Interviewer: The target is human DNA-directed RNA polymerase III 39 kDa polypeptide F variant: GSSGSSGGQLDLLRSNTGLLYRIKDSQNAGKMKGSDNQEKLVYQIIEDAGNKGIWSRDVRYKSNLPLTEINKILKNLESKKLIKAVKSVSGPSSG

The starting antibody Fv is: VH: QVQLQQSGAELVKPGASVKLSCTPSGFKSKYYWIQWVKQRPEQGLEWIGRIFIKLDITKYDPKFQGKATITADTSSNTAYLQLSSLTSEDTAVYYCASLQVDVGHGSVESYWGQGTTVTVSS VL: DIEMTQSPSSLGVSVGEKVTMSCKSSQNLLDSGDNKNNLAWYQQKPGQSPKLLIYWASTRASGVPDRFTGTGSGTDFTLTISSVKAEDLAVYYCQQFFSSTPTFGAGTKLELK

Computed backbone of the complex, before any changes:
């Protein structure tokens, strides 16, 4: 097994950050009609975060959904133009 | 203190229905699921399903679809488990539970109600 | 549907013994996004509700003594009690929470010889 190069591992962790999401246009909330219940939950969490947005890791923790489902849901909501990623930074939660 | 208070024991006849309640209190987060778990006498734990009370969102194990109906009353912050067409196989202790992940450290806490015994007897 | 298989179904032990028990899943429980195994261990004493012992396969829950150790990754997991005390006599369950339908294993019952 490879011995960990500490410099390389640290740089990867700094670049492997979650995305900050917020509602793209609150007037588009009607596009949630027919969406599955998990998408509605994730949308509500992001909406509650307001203009500050919310990191994808915190969406996962608040929703208590598996990460693979969260990533799928976020992609689906983004493709429907209901949410947008507003920045990507090193570091997990804003808290 | 965080608590999940469950309704009292039920003695019911085959073919009837029963509705059990679970009322969480003391949770700091408004984002949590209430899960229901069945345990027949001297048997293991079976996950039935869960509800996100605030949004009335449910998910079921397919084995319990048609048997179990999970609902909530958001004004009283209470989750319910209704069991229909009761048979002797439904005699069990039914637990409600919530697993919560703290923001920050990612630590996990698990809270369980005291359980409600349902006895189906002829 | 992820099946969870625990073995053995029961173990007879003496106080002070080291014991191990196995939990195997039908699917990989390691989430590649955060490198966490979505596996928990619970202890249930007679007449009581289950109590969380281990989460993320190897992290002890608050207040759980150091003698309880979870190990493993992927599909194969082990709970070890390094020196059994009388208060450890219980049924131990593993649970996957990788999927949206988190299933339990059938349990391993720890009994005195």
């Amino acid at each position: 097994g490879s011995s960990g190069s500490s410099g390389g591992q640290l740089d990867l962790l700094r670049s492997n950050t979650g995305l900050l999401y917020r509602i793209k246009d609150s007037q588009n909330a009607g596009k949630m009609k027919g969406s599955d219940n998990q998408e509605k939950l994730v949308y509500q969490i992001i909406e509650d975060a307001g203009n500050k947005g919310i990191w994808s890791r915190d969406v996962r923790y608040k929703s208590n959904l598996p990460l693979t489902e969260i990533n799928k849901i976020l992609k689906n909501l983004e493709s429907k133009k209901l949410i947008k990623a507003v920045k990507s930074v090193s570091g997990p939660s804003s808290g | 203190q965080v608590q999940l208070q469950q309704s009292g024991a039920e003695l019911v006849k085959p073919g009837a229905s029963v509705k059990l309640s679970c009322t969480p209190s003391g949770f700091k987060s408004k984002y949590y699921w209430i899960q229901w778990v069945k345990q027949r006498p001297e048997q293991g734990l079976e996950w039935i399903g869960r509800i996100f009370i605030k949004l009335d969102i449910t998910k079921y194990d397919p084995k319990f679809q048609g048997k179990a109906t999970i609902t909530a009353d958001t004004s009283s912050n209470t989750a319910y488990l209704q069991l229909s067409s009761l048979t002797s196989e439904d005699t069990a202790v039914y637990y409600c539970a919530s697993l919560q992940v703290d923001v920050g450290h990612g630590s996990v806490e698990s809270y369980w109600g005291q359980g409600t015994t349902v006895t189906v007897s002829s | 549907d992820i099946e969870m298989t625990q073995s053995p179904s029961s173990l007879g032990v003496s106080v002070g013994e080291k014991v191990t028990m196995s939990c195997k899943s039908s699917q990989n429980l390691l989430d590649s996004g955060d490198n966490k195994n979505n596996l928990a261990w619970y202890q249930q004493k007679p007449g009581q509700s289950p109590k969380l012992l281990i989460y993320w396969a190897s992290t002890r829950a608050s207040g759980v003594p150091d003698r309880f150790t979870g190990t493993g990754s992927g599909t194969d997991f082990t709970l070890t009690i390094s020196s059994v005390k009388a208060e450890d006599l219980a049924v131990y369950y593993c649970q996957q929470f990788f999927s949206s339908t988190p299933t339990f294993g059938a349990g391993t019952k720890l009994e005195l010889k």

Where do they meet?

Designer: On a mostly helical site, with hydrophobic L41 and I45, aromatic Y61, acidic D48 and D58, and basic R57 and R60. Antibody residues carry VH or VL, target residues have no prefix, and each chain is numbered sequentially. All structures and outcomes here are computed, with no affinity measurements behind them.

Interviewer: The first trial is VH F52L, replacing a ring that rests against L41. What happens?

Designer: Predicted affinity decreases relative to the parent, meaning the best design so far. No reliable pose emerges; perhaps leucine fills this space less well.

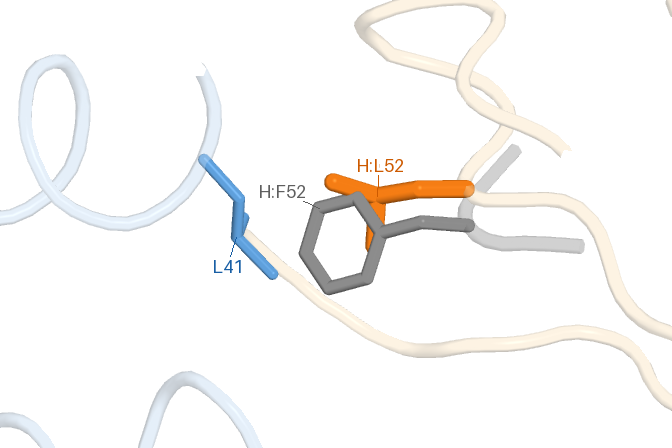
VH F52L beside L41, with the old side chain gray, the new one orange and the target blue. Here and below, any dashes link polar atoms that lie close in one sampled model; only those that persist from model to model count as bonds in the text.

Interviewer: What about VL D34V with VL S99T? The aspartate forms a salt bridge with R60, and the serine grazes P66.

Designer: Predicted affinity is about the same, so the parent stays. The valine lies against R57, possibly offsetting the lost bridge. The threonine still grazes P66, and VH L99 loses its backbone hydrogen bond to N64.

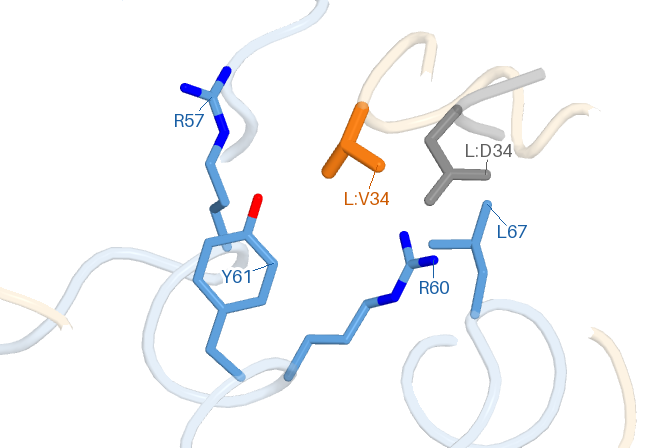
VL D34V with R57, R60, Y61 and L67.

Interviewer: Next come VH G104E and VL S100T. The glycine has no stable contact, while the serine brushes Q38 and P66.

Designer: The pair decreases predicted affinity. The complex cannot be placed with confidence, and neither mutation can be singled out.

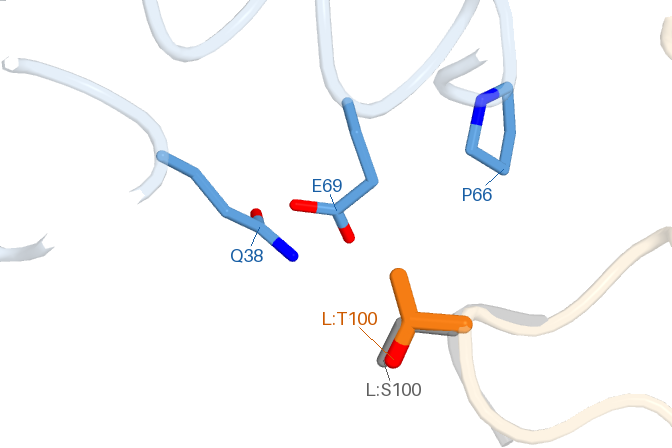
VL S100T with Q38, P66 and E69.

Interviewer: And VL D31N with VL F97Y? The aspartate sits against L67; the phenylalanine has no consistent partner.

Designer: Predicted affinity decreases sharply, with no dependable pose. Removing negative charge near a basic patch could be costly, but so could the added hydroxyl.

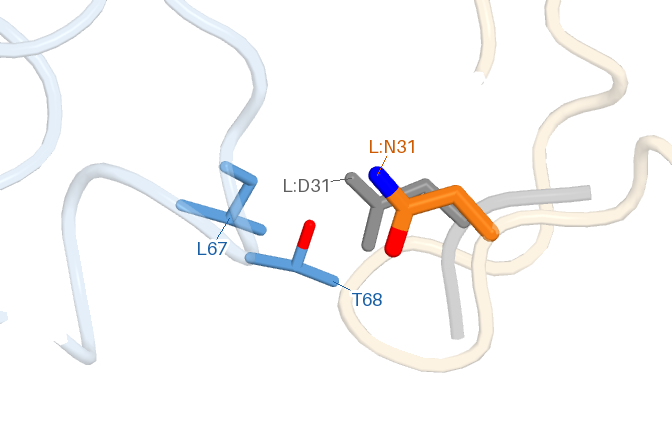
VL D31N laid onto the parent's pose, with L67 and T68.

Interviewer: VH K30L, F52I and G104T replace a lysine paired with D48, the ring on L41 and that unengaged glycine. How do they fare?

Designer: There is a large decrease in predicted affinity, and the pose is uncertain. Leucine cannot keep the salt bridge, though the other mutations may contribute.

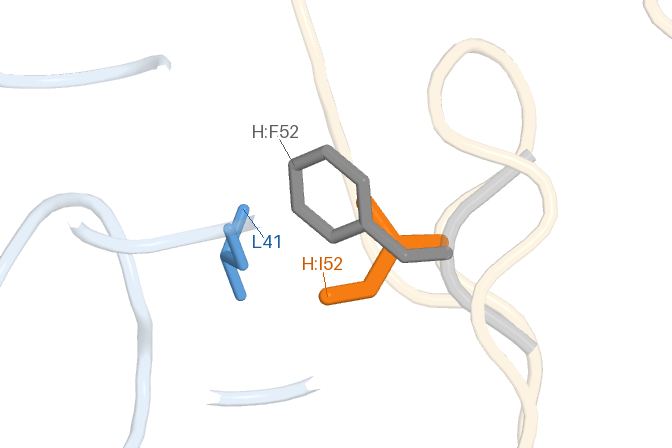
VH F52I laid onto the parent's pose, beside L41.

Interviewer: VH F52Y alone adds a hydroxyl to the ring touching L41. What follows?

Designer: Predicted affinity decreases, again without a trustworthy pose. The hydroxyl may be hard to accommodate in these surroundings.

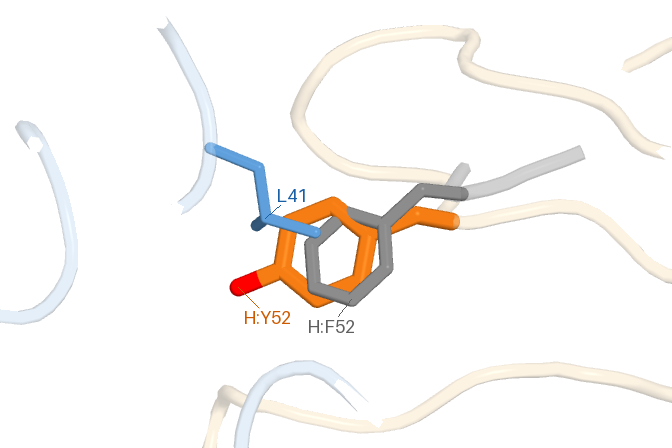
VH F52Y beside L41.

Interviewer: Now VH F52Y comes with VH Y31H and R50K. VH Y31 touches I45 and K62 and hydrogen-bonds to D48; VH R50 skims N64 and L65.

Designer: Predicted affinity holds roughly level, and the parent stays. The histidine bonds to D48, the lysine to N64, and the new tyrosine meets L41. The pose shifts: VH W33 gains a bond to the K62 backbone, while losses include the VH K30 salt bridge. This suggests that what VH position 52 tolerates depends on its neighbours.

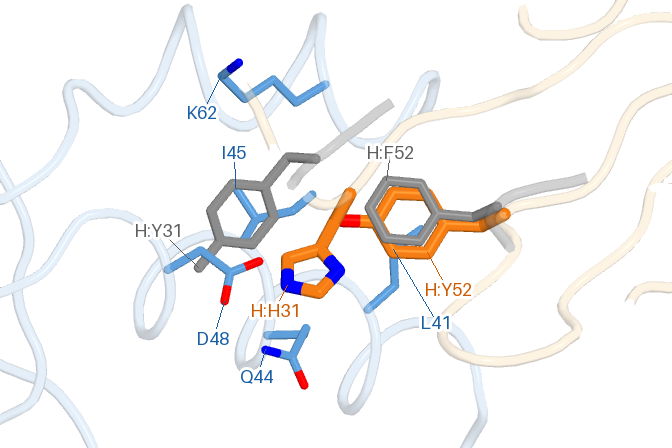
VH Y31H and F52Y with L41, Q44, I45, D48 and K62, the parent laid onto the new pose.

Interviewer: What of VH V101W, VL G33D and VL W56H? The valine contacts Y61, the glycine grazes L67, and VL W56 has no steady partner.

Designer: Little changes in predicted affinity, so none is kept. The new tryptophan meets Y61, the aspartate meets L67, and the histidine stays unengaged. Any gain may be cancelled by losing the VH K54 bridge to D48 and the VH L99 bond to N64.

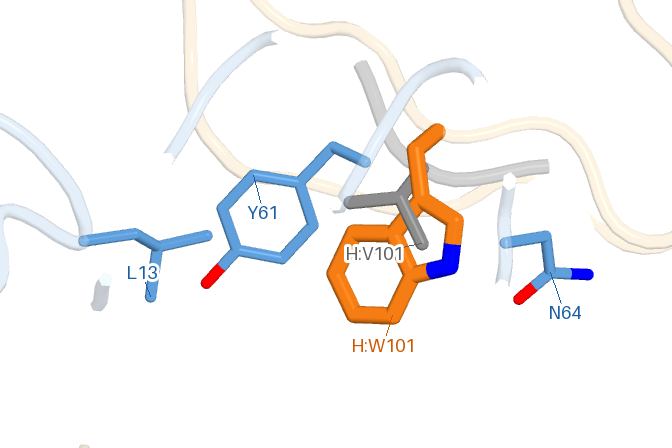
VH V101W with L13, Y61 and N64, the parent laid onto the new pose.

Interviewer: VL G33D, at the glycine by L67, is now paired with VL N38Y, where asparagine makes no stable contact. The result?

Designer: Predicted affinity increases, and this becomes the parent. VL D33 forms salt bridges with R57 and R60, makes a backbone hydrogen bond to R57 and touches L67. VL Y38 hydrogen-bonds to R60. Engaging these arginines probably outweighs VH K54 losing D48 and VH L55 losing Q44, though the credit belongs to the pair.

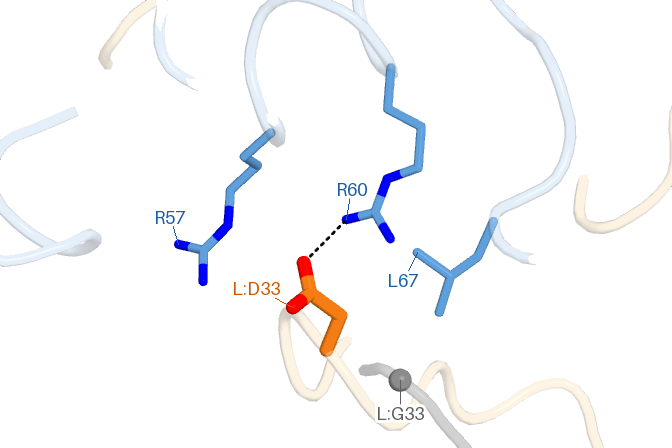
VL G33D with R57, R60 and L67.

Interviewer: On that parent, what do VH V103K and VL S99T do? The valine lies against D58 and K62; the serine brushes P66.

Designer: They decrease predicted affinity. The lysine touches D58 without a salt bridge and loses K62, while the threonine still brushes P66. Repulsion from K62 is one possible cause.

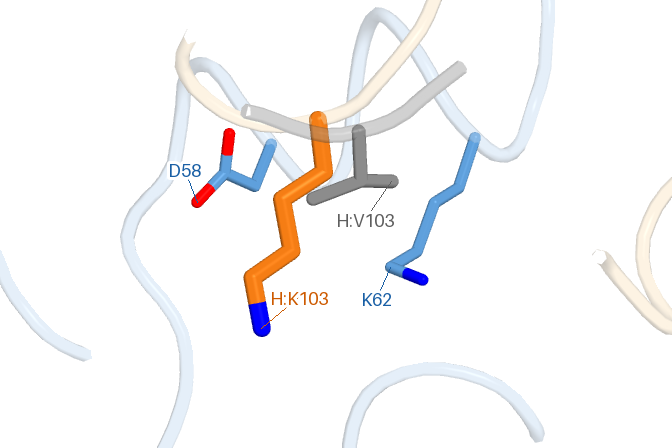
VH V103K with D58 and K62.

Interviewer: And VH W33R? This tryptophan hydrogen-bonds to the S63 backbone and leans on N64.

Designer: Predicted affinity decreases steeply, leaving no credible pose. Arginine can donate hydrogen bonds too, so the broad, rigid ring is probably what it fails to replace.

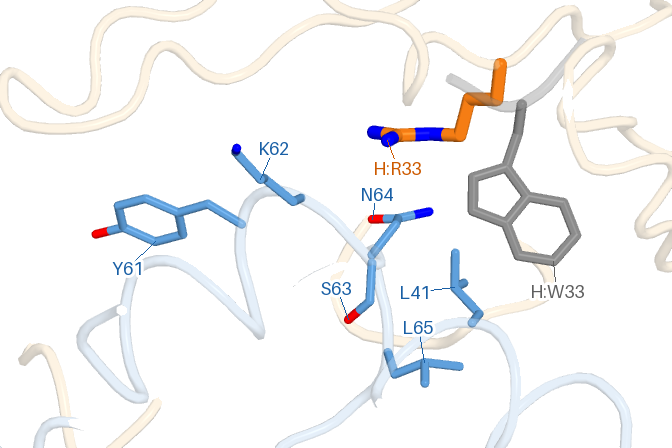
VH W33R with L41 and Y61 through L65.

Interviewer: VL F98Y alters a ring that only just reaches P66. Does it matter?

Designer: Predicted affinity is essentially unchanged, and the parent stays. The tyrosine skims R60 and P66. VL Y38 settles against R60 while VL D33 loses its bridge there, plausibly an even trade.

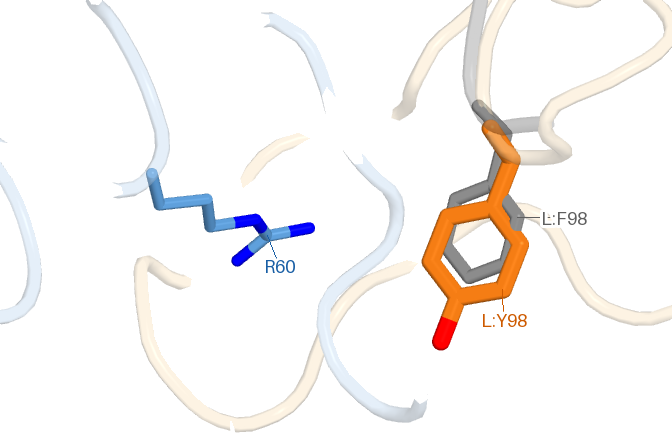
VL F98Y beside R60.

Interviewer: How about VH L55F, where leucine contacts L41?

Designer: An increase in predicted affinity makes this the new parent. Phenylalanine spreads across K40, L41 and Q44, its backbone hydrogen-bonds to N37, and VH I57 gains Q38. The larger ring seems to cover this helix face more fully, including the carbon stretches of its polar side chains.

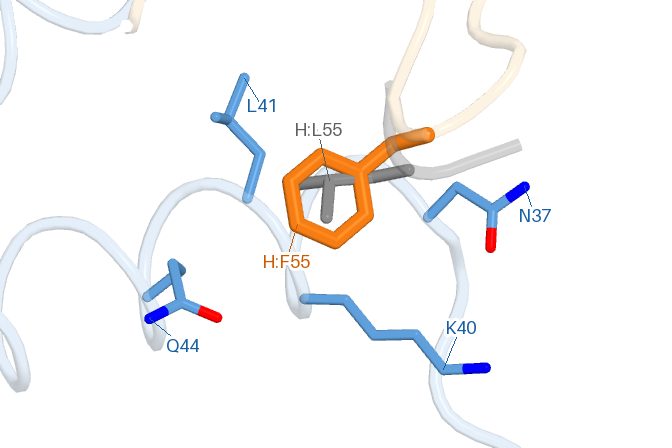
VH L55F with N37, K40, L41 and Q44.

Interviewer: Next are VH F52L, VH I57L and VL D34E. The phenylalanine touches L41, and the isoleucine N37, Q38 and L41. The aspartate contacts R57, bridges to R60 and bonds to Y61.

Designer: Predicted affinity decreases. Both leucines keep those contacts, and glutamate retains R60 and Y61 but trades R57 for a backbone bond to N16. VL D33 loses its R57 backbone bond and R60 bridge, so the longer acid may disturb this network, although VH F52L was also unfavorable alone.

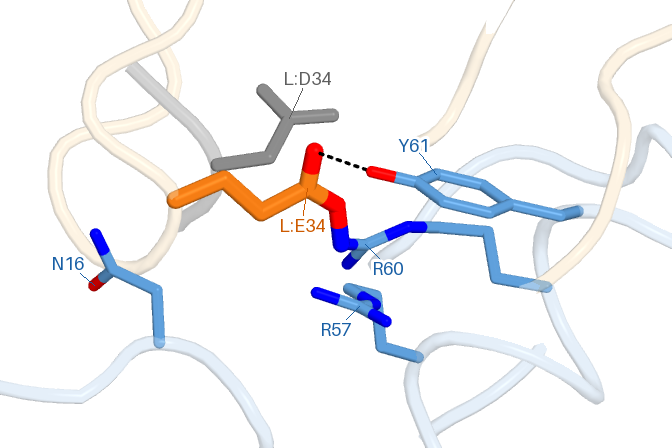
VL D34E with N16, R57, R60 and Y61.

Interviewer: What about VH F55Y, D102N and H105I? The ring covers K40, L41 and Q44, the aspartate grazes Y61, and the histidine has no regular contact.

Designer: Predicted affinity stays about level, so the parent remains. Tyrosine keeps a similar footprint and hydrogen-bonds to Q44, the other two remain peripheral, and VH G104 gains a backbone bond to D58. Either ring appears to fit, but the contacts don't explain why the added bonds bring no gain.

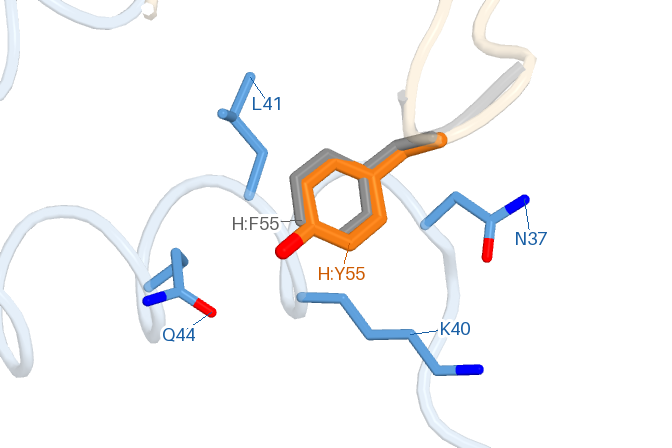
VH F55Y with N37, K40, L41 and Q44.

Interviewer: And VH F52Q, G104E and G106L? The ring rests on L41, while the glycines brush D58 and Y61, respectively.

Designer: Together they increase predicted affinity and are carried forward. Glutamine only grazes L41 and glutamate has no steady partner, but VH L106 and VH V103 now press against Y61, and VH Y31 reaches L41. That added packing may compensate for the lost ring, though no mutation is isolated.

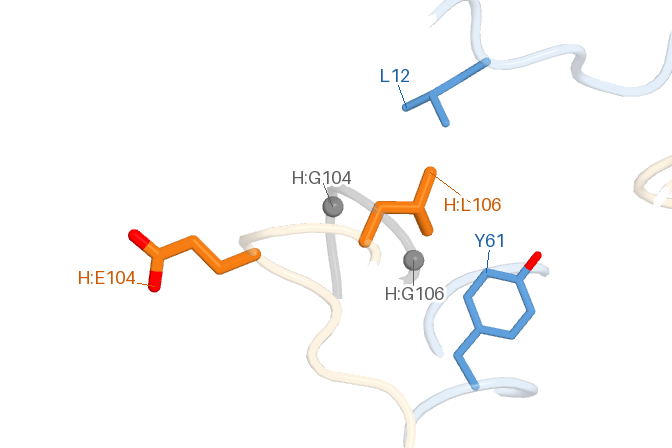
VH G106L and G104E with L12 and Y61, the parent laid onto the new pose.

Interviewer: Which design is best overall?

Designer: That one, carrying VH F52Q, L55F, G104E and G106L with VL G33D and N38Y: VH: QVQLQQSGAELVKPGASVKLSCTPSGFKSKYYWIQWVKQRPEQGLEWIGRIQIKFDITKYDPKFQGKATITADTSSNTAYLQLSSLTSEDTAVYYCASLQVDVEHLSVESYWGQGTTVTVSS VL: DIEMTQSPSSLGVSVGEKVTMSCKSSQNLLDSDDNKNYLAWYQQKPGQSPKLLIYWASTRASGVPDRFTGTGSGTDFTLTISSVKAEDLAVYYCQQFFSSTPTFGAGTKLELK

Its predicted affinity is far above the starting design's, and its modelled interface is moderately confident.

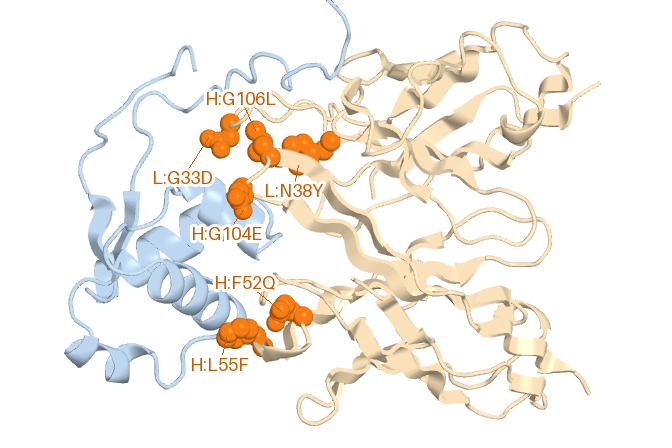
The final complex, target pale blue and antibody pale orange, with mutated side chains as orange spheres.

Interviewer: So what does this target want from a binder?

Designer: The predictions favor short acidic side chains around R57 and R60, supplied by VL D31, D33 and D34, with a hydrogen bond from VL Y38. They favor an aromatic ring at VH position 55, alongside VH I57, over the L41 helix, and hydrophobic VH V101, V103 and L106 around Y61. VH K30 and Y31 give D48 a positive charge and a hydroxyl, while VH W33, VH R50 and the VH L99 backbone hold the S63 to L65 stretch.

They argue against arginine in place of VH W33, and against leucine or tyrosine alone at VH position 52, although glutamine there works in combination. Removing the charge of VH K30 or VL D31, or putting lysine at VH position 103, also looks risky, but that evidence comes only from combined mutations.